Designing a nanobody against an HPt domain protein

A methionine on one helix of the target, an HPt domain-containing protein from Cyclobacteriaceae, sits where the CDR2 and CDR3 loops of a designed nanobody meet. All structures and binding outcomes here are computational estimates, and none has been measured.

Target sequence: MIQLYADLKQKILEIAEGDEDFYKELTQAIYNGLIELKEVYSQGANEKDDLKIQQIRHKVKPTLMMFEFQTLIDELQLGKEIIESVGFNHEFYAHLEKFNNSLEDAIANTKLLLE

Starting nanobody: EVQLVESGGGLVQPGGSLRLSCAASGFDLDESNLIGWVRRAPGKGEELVARILILFSITYYADSVKGRFTISADISKNTAYLQMNSLRVEDTAVYYCARMNVLPRDRGENKIWGQGTLVTVSS

Backbone model:
């Protein structure tokens, strides 16, 4: 599992094609997107605001796909399916706990690349 | 058929401005695209002039054009642009637009190039 993020640096380097400033800006943008996902998704969950959750899911999905954050993509899809079937019930908040743990792992691994 | 078509080249005096356009057809220009402008001057190789990663609006400019050229994209018009200000004789070249896939698996083999548009900067 930890090796799923080992390729993240290489993906960013390939896009930046050796430009240090481009690399730094891109890494910062990814990090900022993950932080926003954490904050807005948690706020939407606390407020039981499905629209807020739909909006942040839609906003971050291109970033997650570009850098192959597959665990987060799958967990966001699961959260969507739970809300659509049963709403903000115990299954959703169990999902939220797992999602937050996965997201903290993605944030930590991305933050290491900002050094 | 996937195509990029450049336009907006022409003859301009030093200090003048031109706006190049790169119209995409056969695919939607969206946030996942990496678009670049490359130029070839007579007797010289290729120079990457500018590049934009649309999703984050992160840009690159060659030192030779920083502060004078601006790359942008308009997804609603399926078009990327290169605004060229304060043109110099040494900017004379054929300018090509290119689209590169940002996914590692698709790099290199899925680059799409236009036919080029000539910019001549002369008195």
């Amino acid at each position: 599992m930890i090796q799923l993020y080992a390729d993240l640096k290489q993906k960013i380097l390939e896009i930046a094609e050796g430009d240090e400033d481009f690399y730094k800006e891109l890494t910062q943008a990814i990090y900022n997107g993950l932080i926003e996902l954490k904050e807005v998704y948690s706020q939407g969950a606390n407020e039981k605001d499905d629209l807020k959750i739909q909006q942040i899911r839609h906003k971050v999905k291109p970033t997650l796909m570009m850098f192959e954050f597959q665990t987060l993509i799958d967990e966001l899809q699961l959260g969507k399916e739970i809300i659509e079937s049963v709403g903000f019930n115990h299954e959703f908040y169990a999902h939220l706990e797992k999602f937050n743990n996965s997201l903290e792992d993605a944030i930590a691994n991305t933050k290491l690349l900002l050094e | 058929e996937v195509q990029l078509v450049e336009s907006g080249g022409g003859l301009v005096q030093p200090g003048g401005s031109l706006r190049l356009s790169c119209a995409a057809s056969g695919f939607d220009l969206d946030e996942s695209n990496l678009i670049g402008w490359v130029r070839r001057a007579p007797g010289k190789g290729e120079e990457l002039v500018a590049r934009i990663l649309i999703l984050f609006s992160i840009t690159y400019y060659a030192d030779s054009v920083k502060g004078r050229f601006t790359i942008s994209a308009d997804i609603s018009k399926n078009t990327a642009y290169l605004q060229m200000n304060s043109l110099r004789v040494e900017d004379t070249a054929v300018y090509y637009c290119a689209r590169m896939n940002v996914l590692p698996r698709d790099r290199g083999e899925n680059k799409i190039w236009g036919q080029g548009t000539l910019v001549t900067v002369s008195s």

Numbering runs sequentially along each chain, not by an antibody scheme, which makes that methionine M66. Each round edits the parent sequence, meaning the best nanobody so far.

What happens with I58V and L103Q, when I58 in CDR2 rests on target F22, E25 and L26, and L103 in CDR3 on target M66? The variant is predicted to bind far worse. No reliable complex emerges. Trimming one hydrophobic side chain and making another polar may each cost packing.

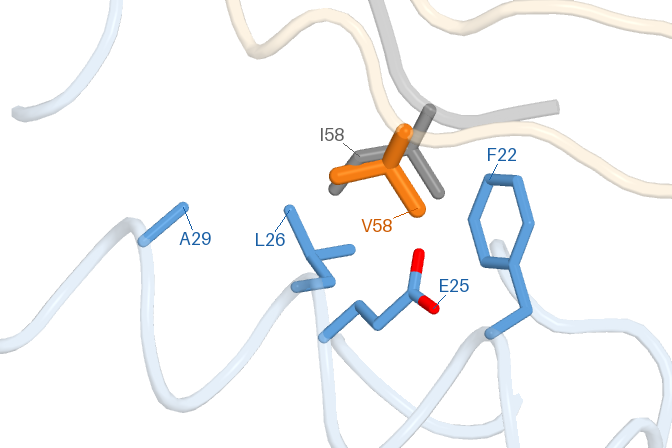
I58V beside target F22, E25, L26 and A29, with the old side chain gray, the new one orange and target residues blue. In every panel, a dashed line is a polar contact in that particular model; the text counts only contacts that most of the models share.

In CDR2, R51 forms a salt bridge with target E17, hydrogen-bonds to the A16 backbone and lies against F22, while L55 covers target P62 and M66. How do R51V and L55F fare? They are predicted to be strongly deleterious, and the nanobody cannot be placed with confidence. Valine cannot supply arginine's polar bonds, though the bulkier residue 55 may share the blame.

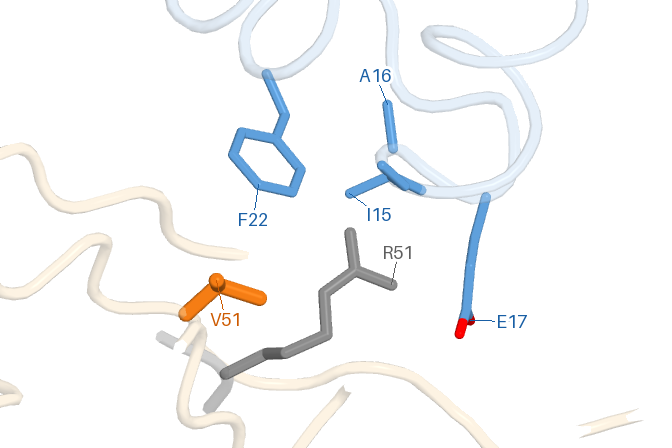
R51V with target I15, A16, E17 and F22.

What if R51Y replaces that arginine while F56I removes the CDR2 ring touching target L26, A29, T63 and F67? Predicted binding is much worse, with no dependable structure to inspect. Tyrosine lacks the charge to pair with target E17, and branched isoleucine may fit poorly where a flat ring lay.

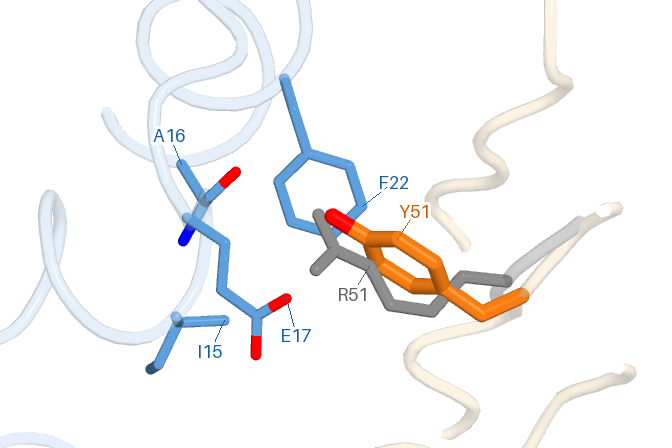
R51Y laid onto the parent's pose, near target I15, A16, E17 and F22.

E31 in CDR1 grazes target P62 and M66, and V102 in CDR3 sits against target I15 and M66. What do E31P and V102L do? This pair is predicted to bind worse. L102 keeps valine's partners, P31 settles on target P62, and L55 reaches target T63. However, R51 loses its backbone hydrogen bond, binder L53 leaves target L26, and binder Y60 leaves target D19, suggesting an unfavorable shift of CDR2.

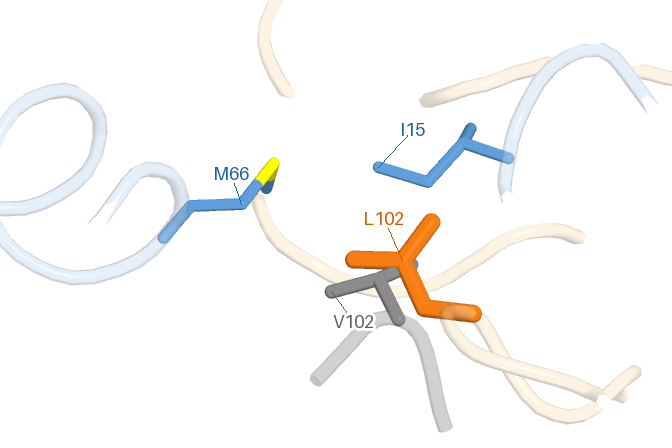
V102L with target I15 and M66.

How does R51Y, at the partner of target E17, do alongside T59N, at a CDR2 residue that only brushes target F22? The combination is predicted to be highly deleterious. It yields no trustworthy binding mode. Loss of arginine's polar bonds is again a plausible cause, although T59N is not tested separately.

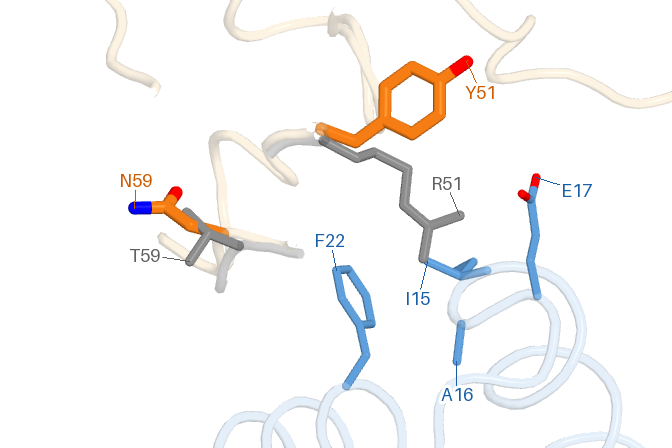
R51Y and T59N laid onto the parent's pose, with target I15, A16, E17 and F22.

D30 in CDR1 has no consistent target contact, whereas F56 touches target L26, A29, T63 and F67. What follows from D30N and F56Y? Together they are predicted to be neutral, so the parent sequence stays. Y56 still lies on target L26 and A29 and now hydrogen-bonds to T63. That gain may be offset as Y56 leaves target F67 and L55 leaves target M66.

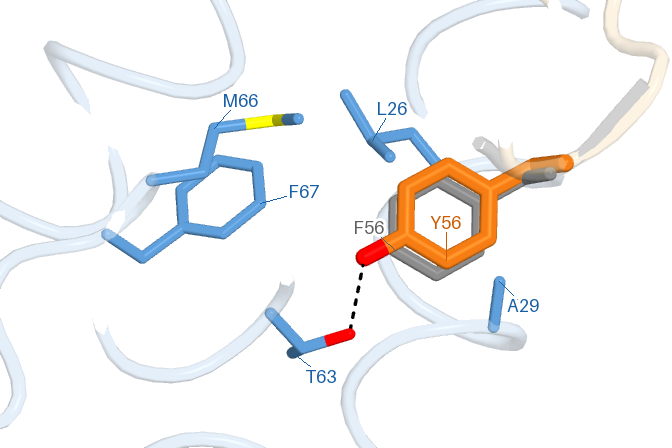
F56Y among target L26, A29, T63, M66 and F67.

What comes of pairing R51Y, opposite target E17, with F56L, at the ring on target L26 and A29? The nanobody is predicted to bind far worse. Y51 retains only target F22, and L56 lies on target T63 and M66. Binder L53 and L55 lose packing, while binder L34, L48 and I58 pick up target F22, D19 and A29, respectively. The interface seems to rearrange without replacing the lost polar bonds.

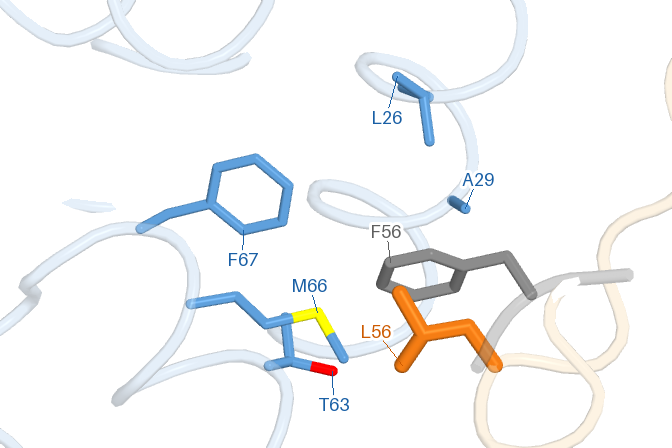
F56L with target L26, A29, T63, M66 and F67.

L53 in CDR2 nestles among target F22, L26 and M66, sharing L26 with binder F56. How does the site take L53F and F56W? The predicted effect is severely deleterious, leaving no convincing complex. Two enlarged side chains so close together may crowd the target's helices.

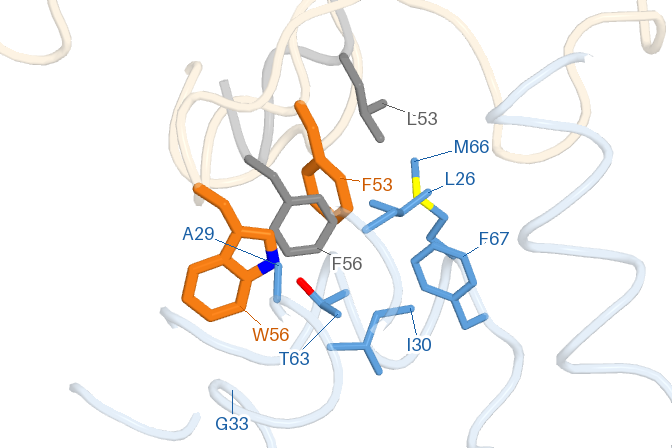
F56W and L53F, with target residues including L26, A29, T63, M66 and F67.

L55 contacts target P62 and M66, and R107 in CDR3 skims target E14. Where do L55F and R107F lead? They lead to much worse predicted binding. F55 keeps only target P62, F107 has no stable partner, and F56 gains target M66. The ring may fit position 55 poorly, but these modest changes do not explain so large a drop.

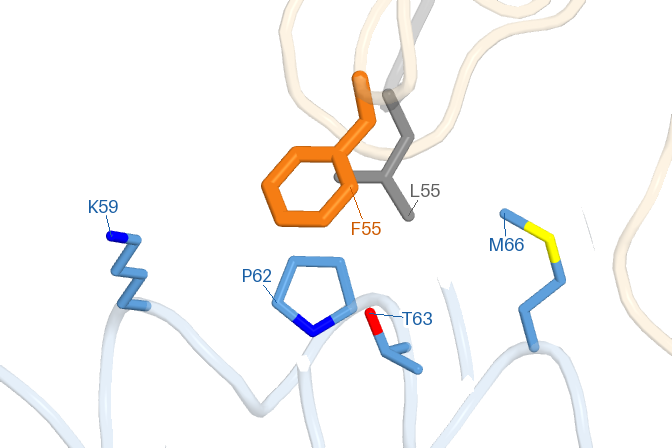
L55F beside target K59, P62, T63 and M66.

What about L55D, at the same contact with target P62 and M66, plus P104V, at a CDR3 residue with no lasting contact? This variant is predicted to bind far worse, and its placement is uncertain. Burying a charge against nonpolar residues is probably costly, and removing proline may also loosen the loop.

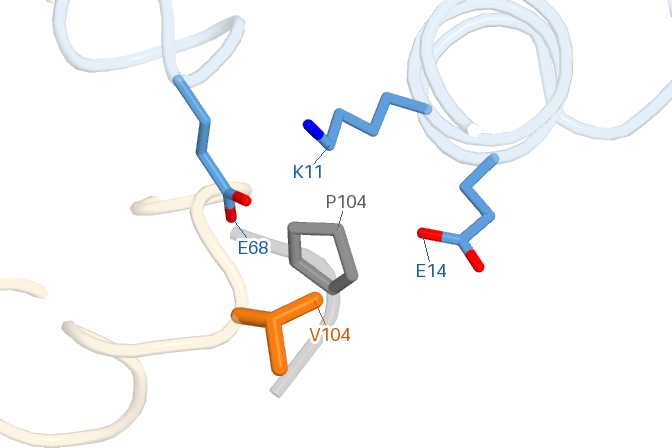
P104V with target K11, E14 and E68.

With L103 on target M66 and R107 just reaching target E14, what is the effect of L103D and R107P? They are predicted to be strongly deleterious. No reliable pose is available, but aspartate is a poor match for methionine, and proline could distort CDR3.

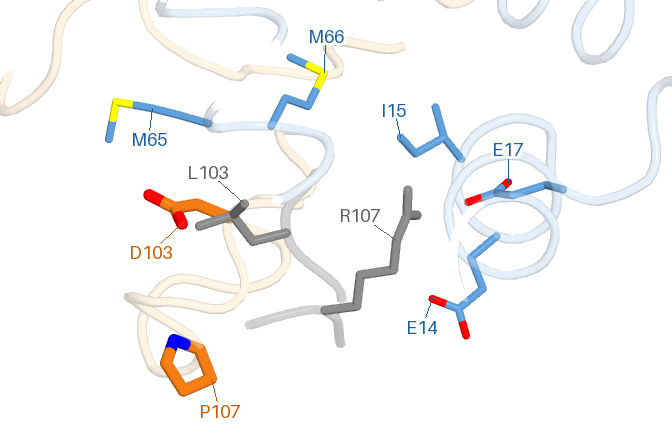
R107P and L103D laid onto the parent's pose, near target E14, I15, E17, M65 and M66.

M100 in CDR3 lightly touches target E17. What happens when M100K accompanies F56Y, at the ring on target L26, A29, T63 and F67? The design is predicted to bind better, and both edits enter the parent sequence. Y56 again rests on target L26 and A29 and hydrogen-bonds to T63, while L53 loses target F22. Since F56Y with D30N was neutral, lysine may make the difference, perhaps through attraction to target E17. Its contact remains marginal, so the structure does not settle this.

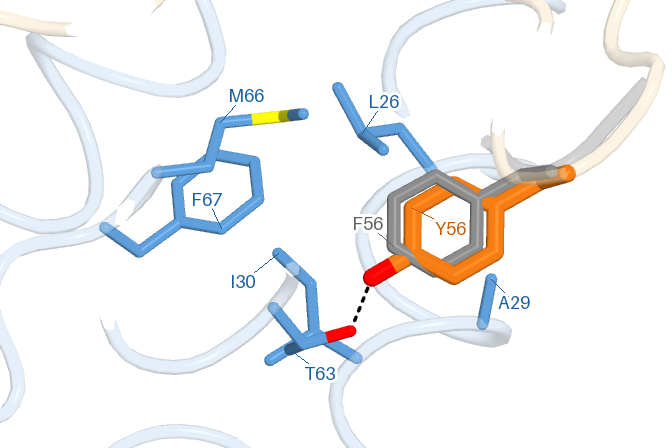
F56Y with target L26, A29, I30, T63, M66 and F67.

S32 in CDR1 hardly reaches target M66, and R105 in CDR3 has no regular partner. How do S32F and R105S fare? They are predicted to be beneficial, and both are carried forward. F32 spreads over target P62, M65 and M66, while S105 stays unengaged. Covering this hydrophobic patch is the likelier explanation, though neither edit is tested alone.

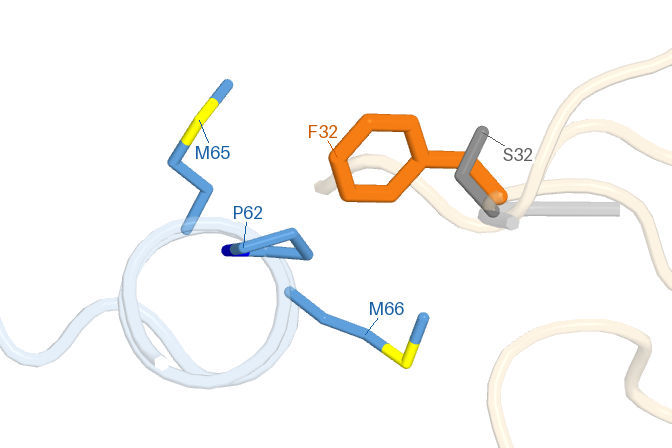
S32F beside target P62, M65 and M66.

On this parent sequence, what do D30N, at a position without steady contact, and V102L, against target I15 and M66, bring? Predicted binding is essentially unchanged, and neither edit is kept. N30 remains free and L102 touches the same residues as valine. Leucine seems tolerated, so the earlier loss with V102L may reflect E31P or the different parent.

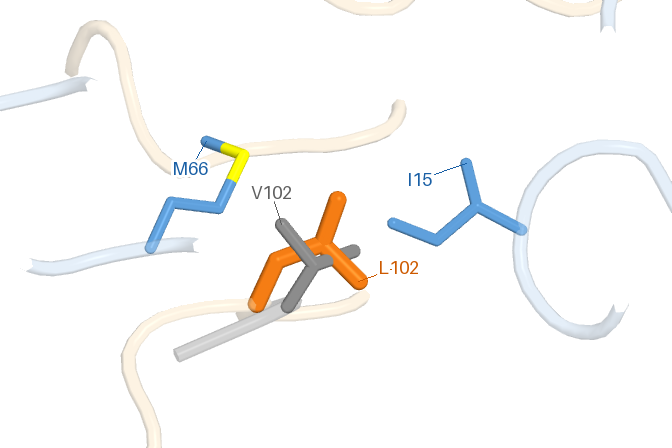
V102L next to target I15 and M66.

R51 now hydrogen-bonds to the backbone of target I15 and A16 and leans on E17, while I58 covers target F22, E25 and L26. What results from R51T and I58S? The variant is predicted to bind much worse. T51 merely grazes target F22, and both S58 and L53 lose target L26. The smaller side chains appear unable to reach the target backbone or maintain the hydrophobic packing.

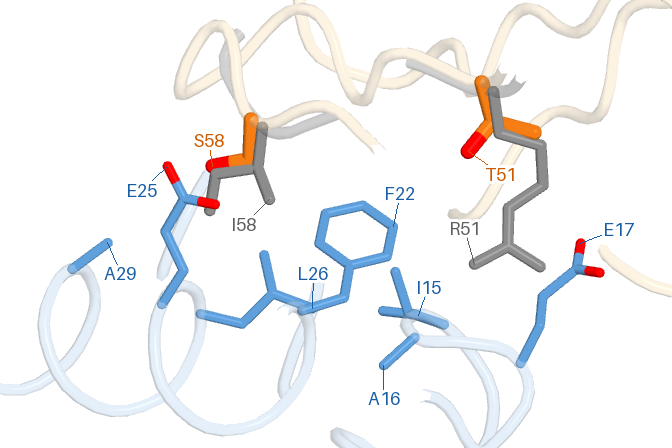
I58S and R51T, with target residues including I15, A16, E17, F22, E25 and L26.

F32 spans target P62, M65 and M66, and T59 brushes target F22. How does the design respond to F32M and T59L? The pair is predicted to be highly deleterious. M32 holds only target M66, and L59 remains peripheral. Binder L53 and L55 both come off M66, although L53 regains target F22 and Y56 reaches M66. Losing the ring may unsettle packing around the methionine.

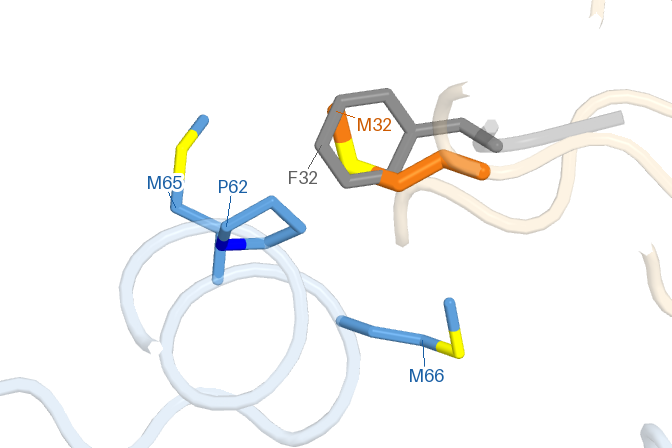
F32M with target P62, M65 and M66.

And if F32M, at that same patch, comes with V102F, at the contact with target I15 and M66? Binding is predicted to be far worse. M32 touches target P62 and M66 but misses M65, and F102 keeps valine's partners. K100 forms a salt bridge with target E17 and L53 regains target F22, yet L53 and L55 leave target M66 and R51 loses its bond to target I15. Both F32M variants disturb the same leucines, which points toward that edit without clearing V102F.

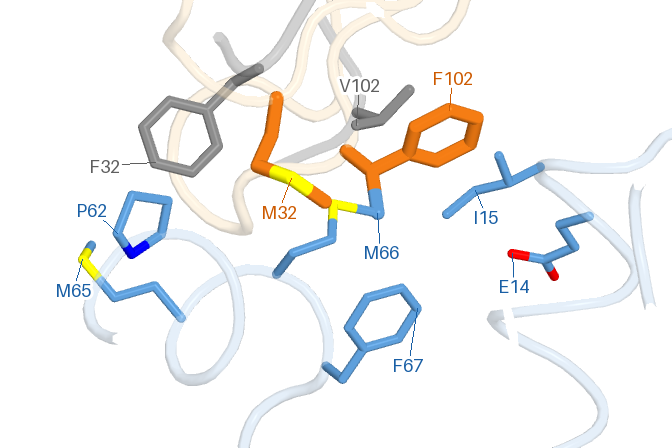
F32M and V102F, with target residues including I15, P62, M65 and M66.

The best design overall carries S32F, F56Y, M100K and R105S. It has a confidently modelled interface and is predicted to bind far better than the start.

Final nanobody: EVQLVESGGGLVQPGGSLRLSCAASGFDLDEFNLIGWVRRAPGKGEELVARILILYSITYYADSVKGRFTISADISKNTAYLQMNSLRVEDTAVYYCARKNVLPSDRGENKIWGQGTLVTVSS

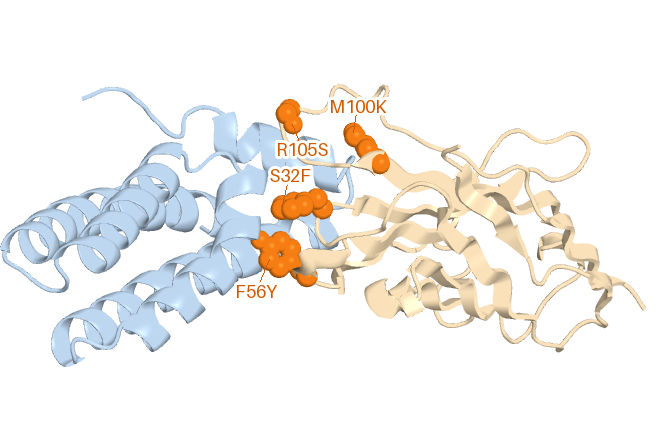
The whole final complex, with the target pale blue, the nanobody pale orange and side chains that differ from the start as orange spheres.

The predictions favor a binder that surrounds target P62, M65 and M66 with hydrophobic side chains: phenylalanine at 32, leucines at 53, 55 and 103, and valine or leucine at 102. Along the target helix bearing F22, L26 and A29, they favor isoleucine at binder position 58 and phenylalanine or tyrosine at 56, where tyrosine can also hydrogen-bond to target T63. Near target I15, A16 and E17, they favor arginine at 51 and possibly lysine at 100.

The predictions most consistently disfavor replacing R51: every variant lacking it fares far worse, though each carries a second edit. With the same caution, they argue against polar or charged residues at binder positions 55, 58 and 103, aromatic rings at 53, 55 and 102, aliphatic residues or tryptophan at 56, and methionine in place of the ring at 32.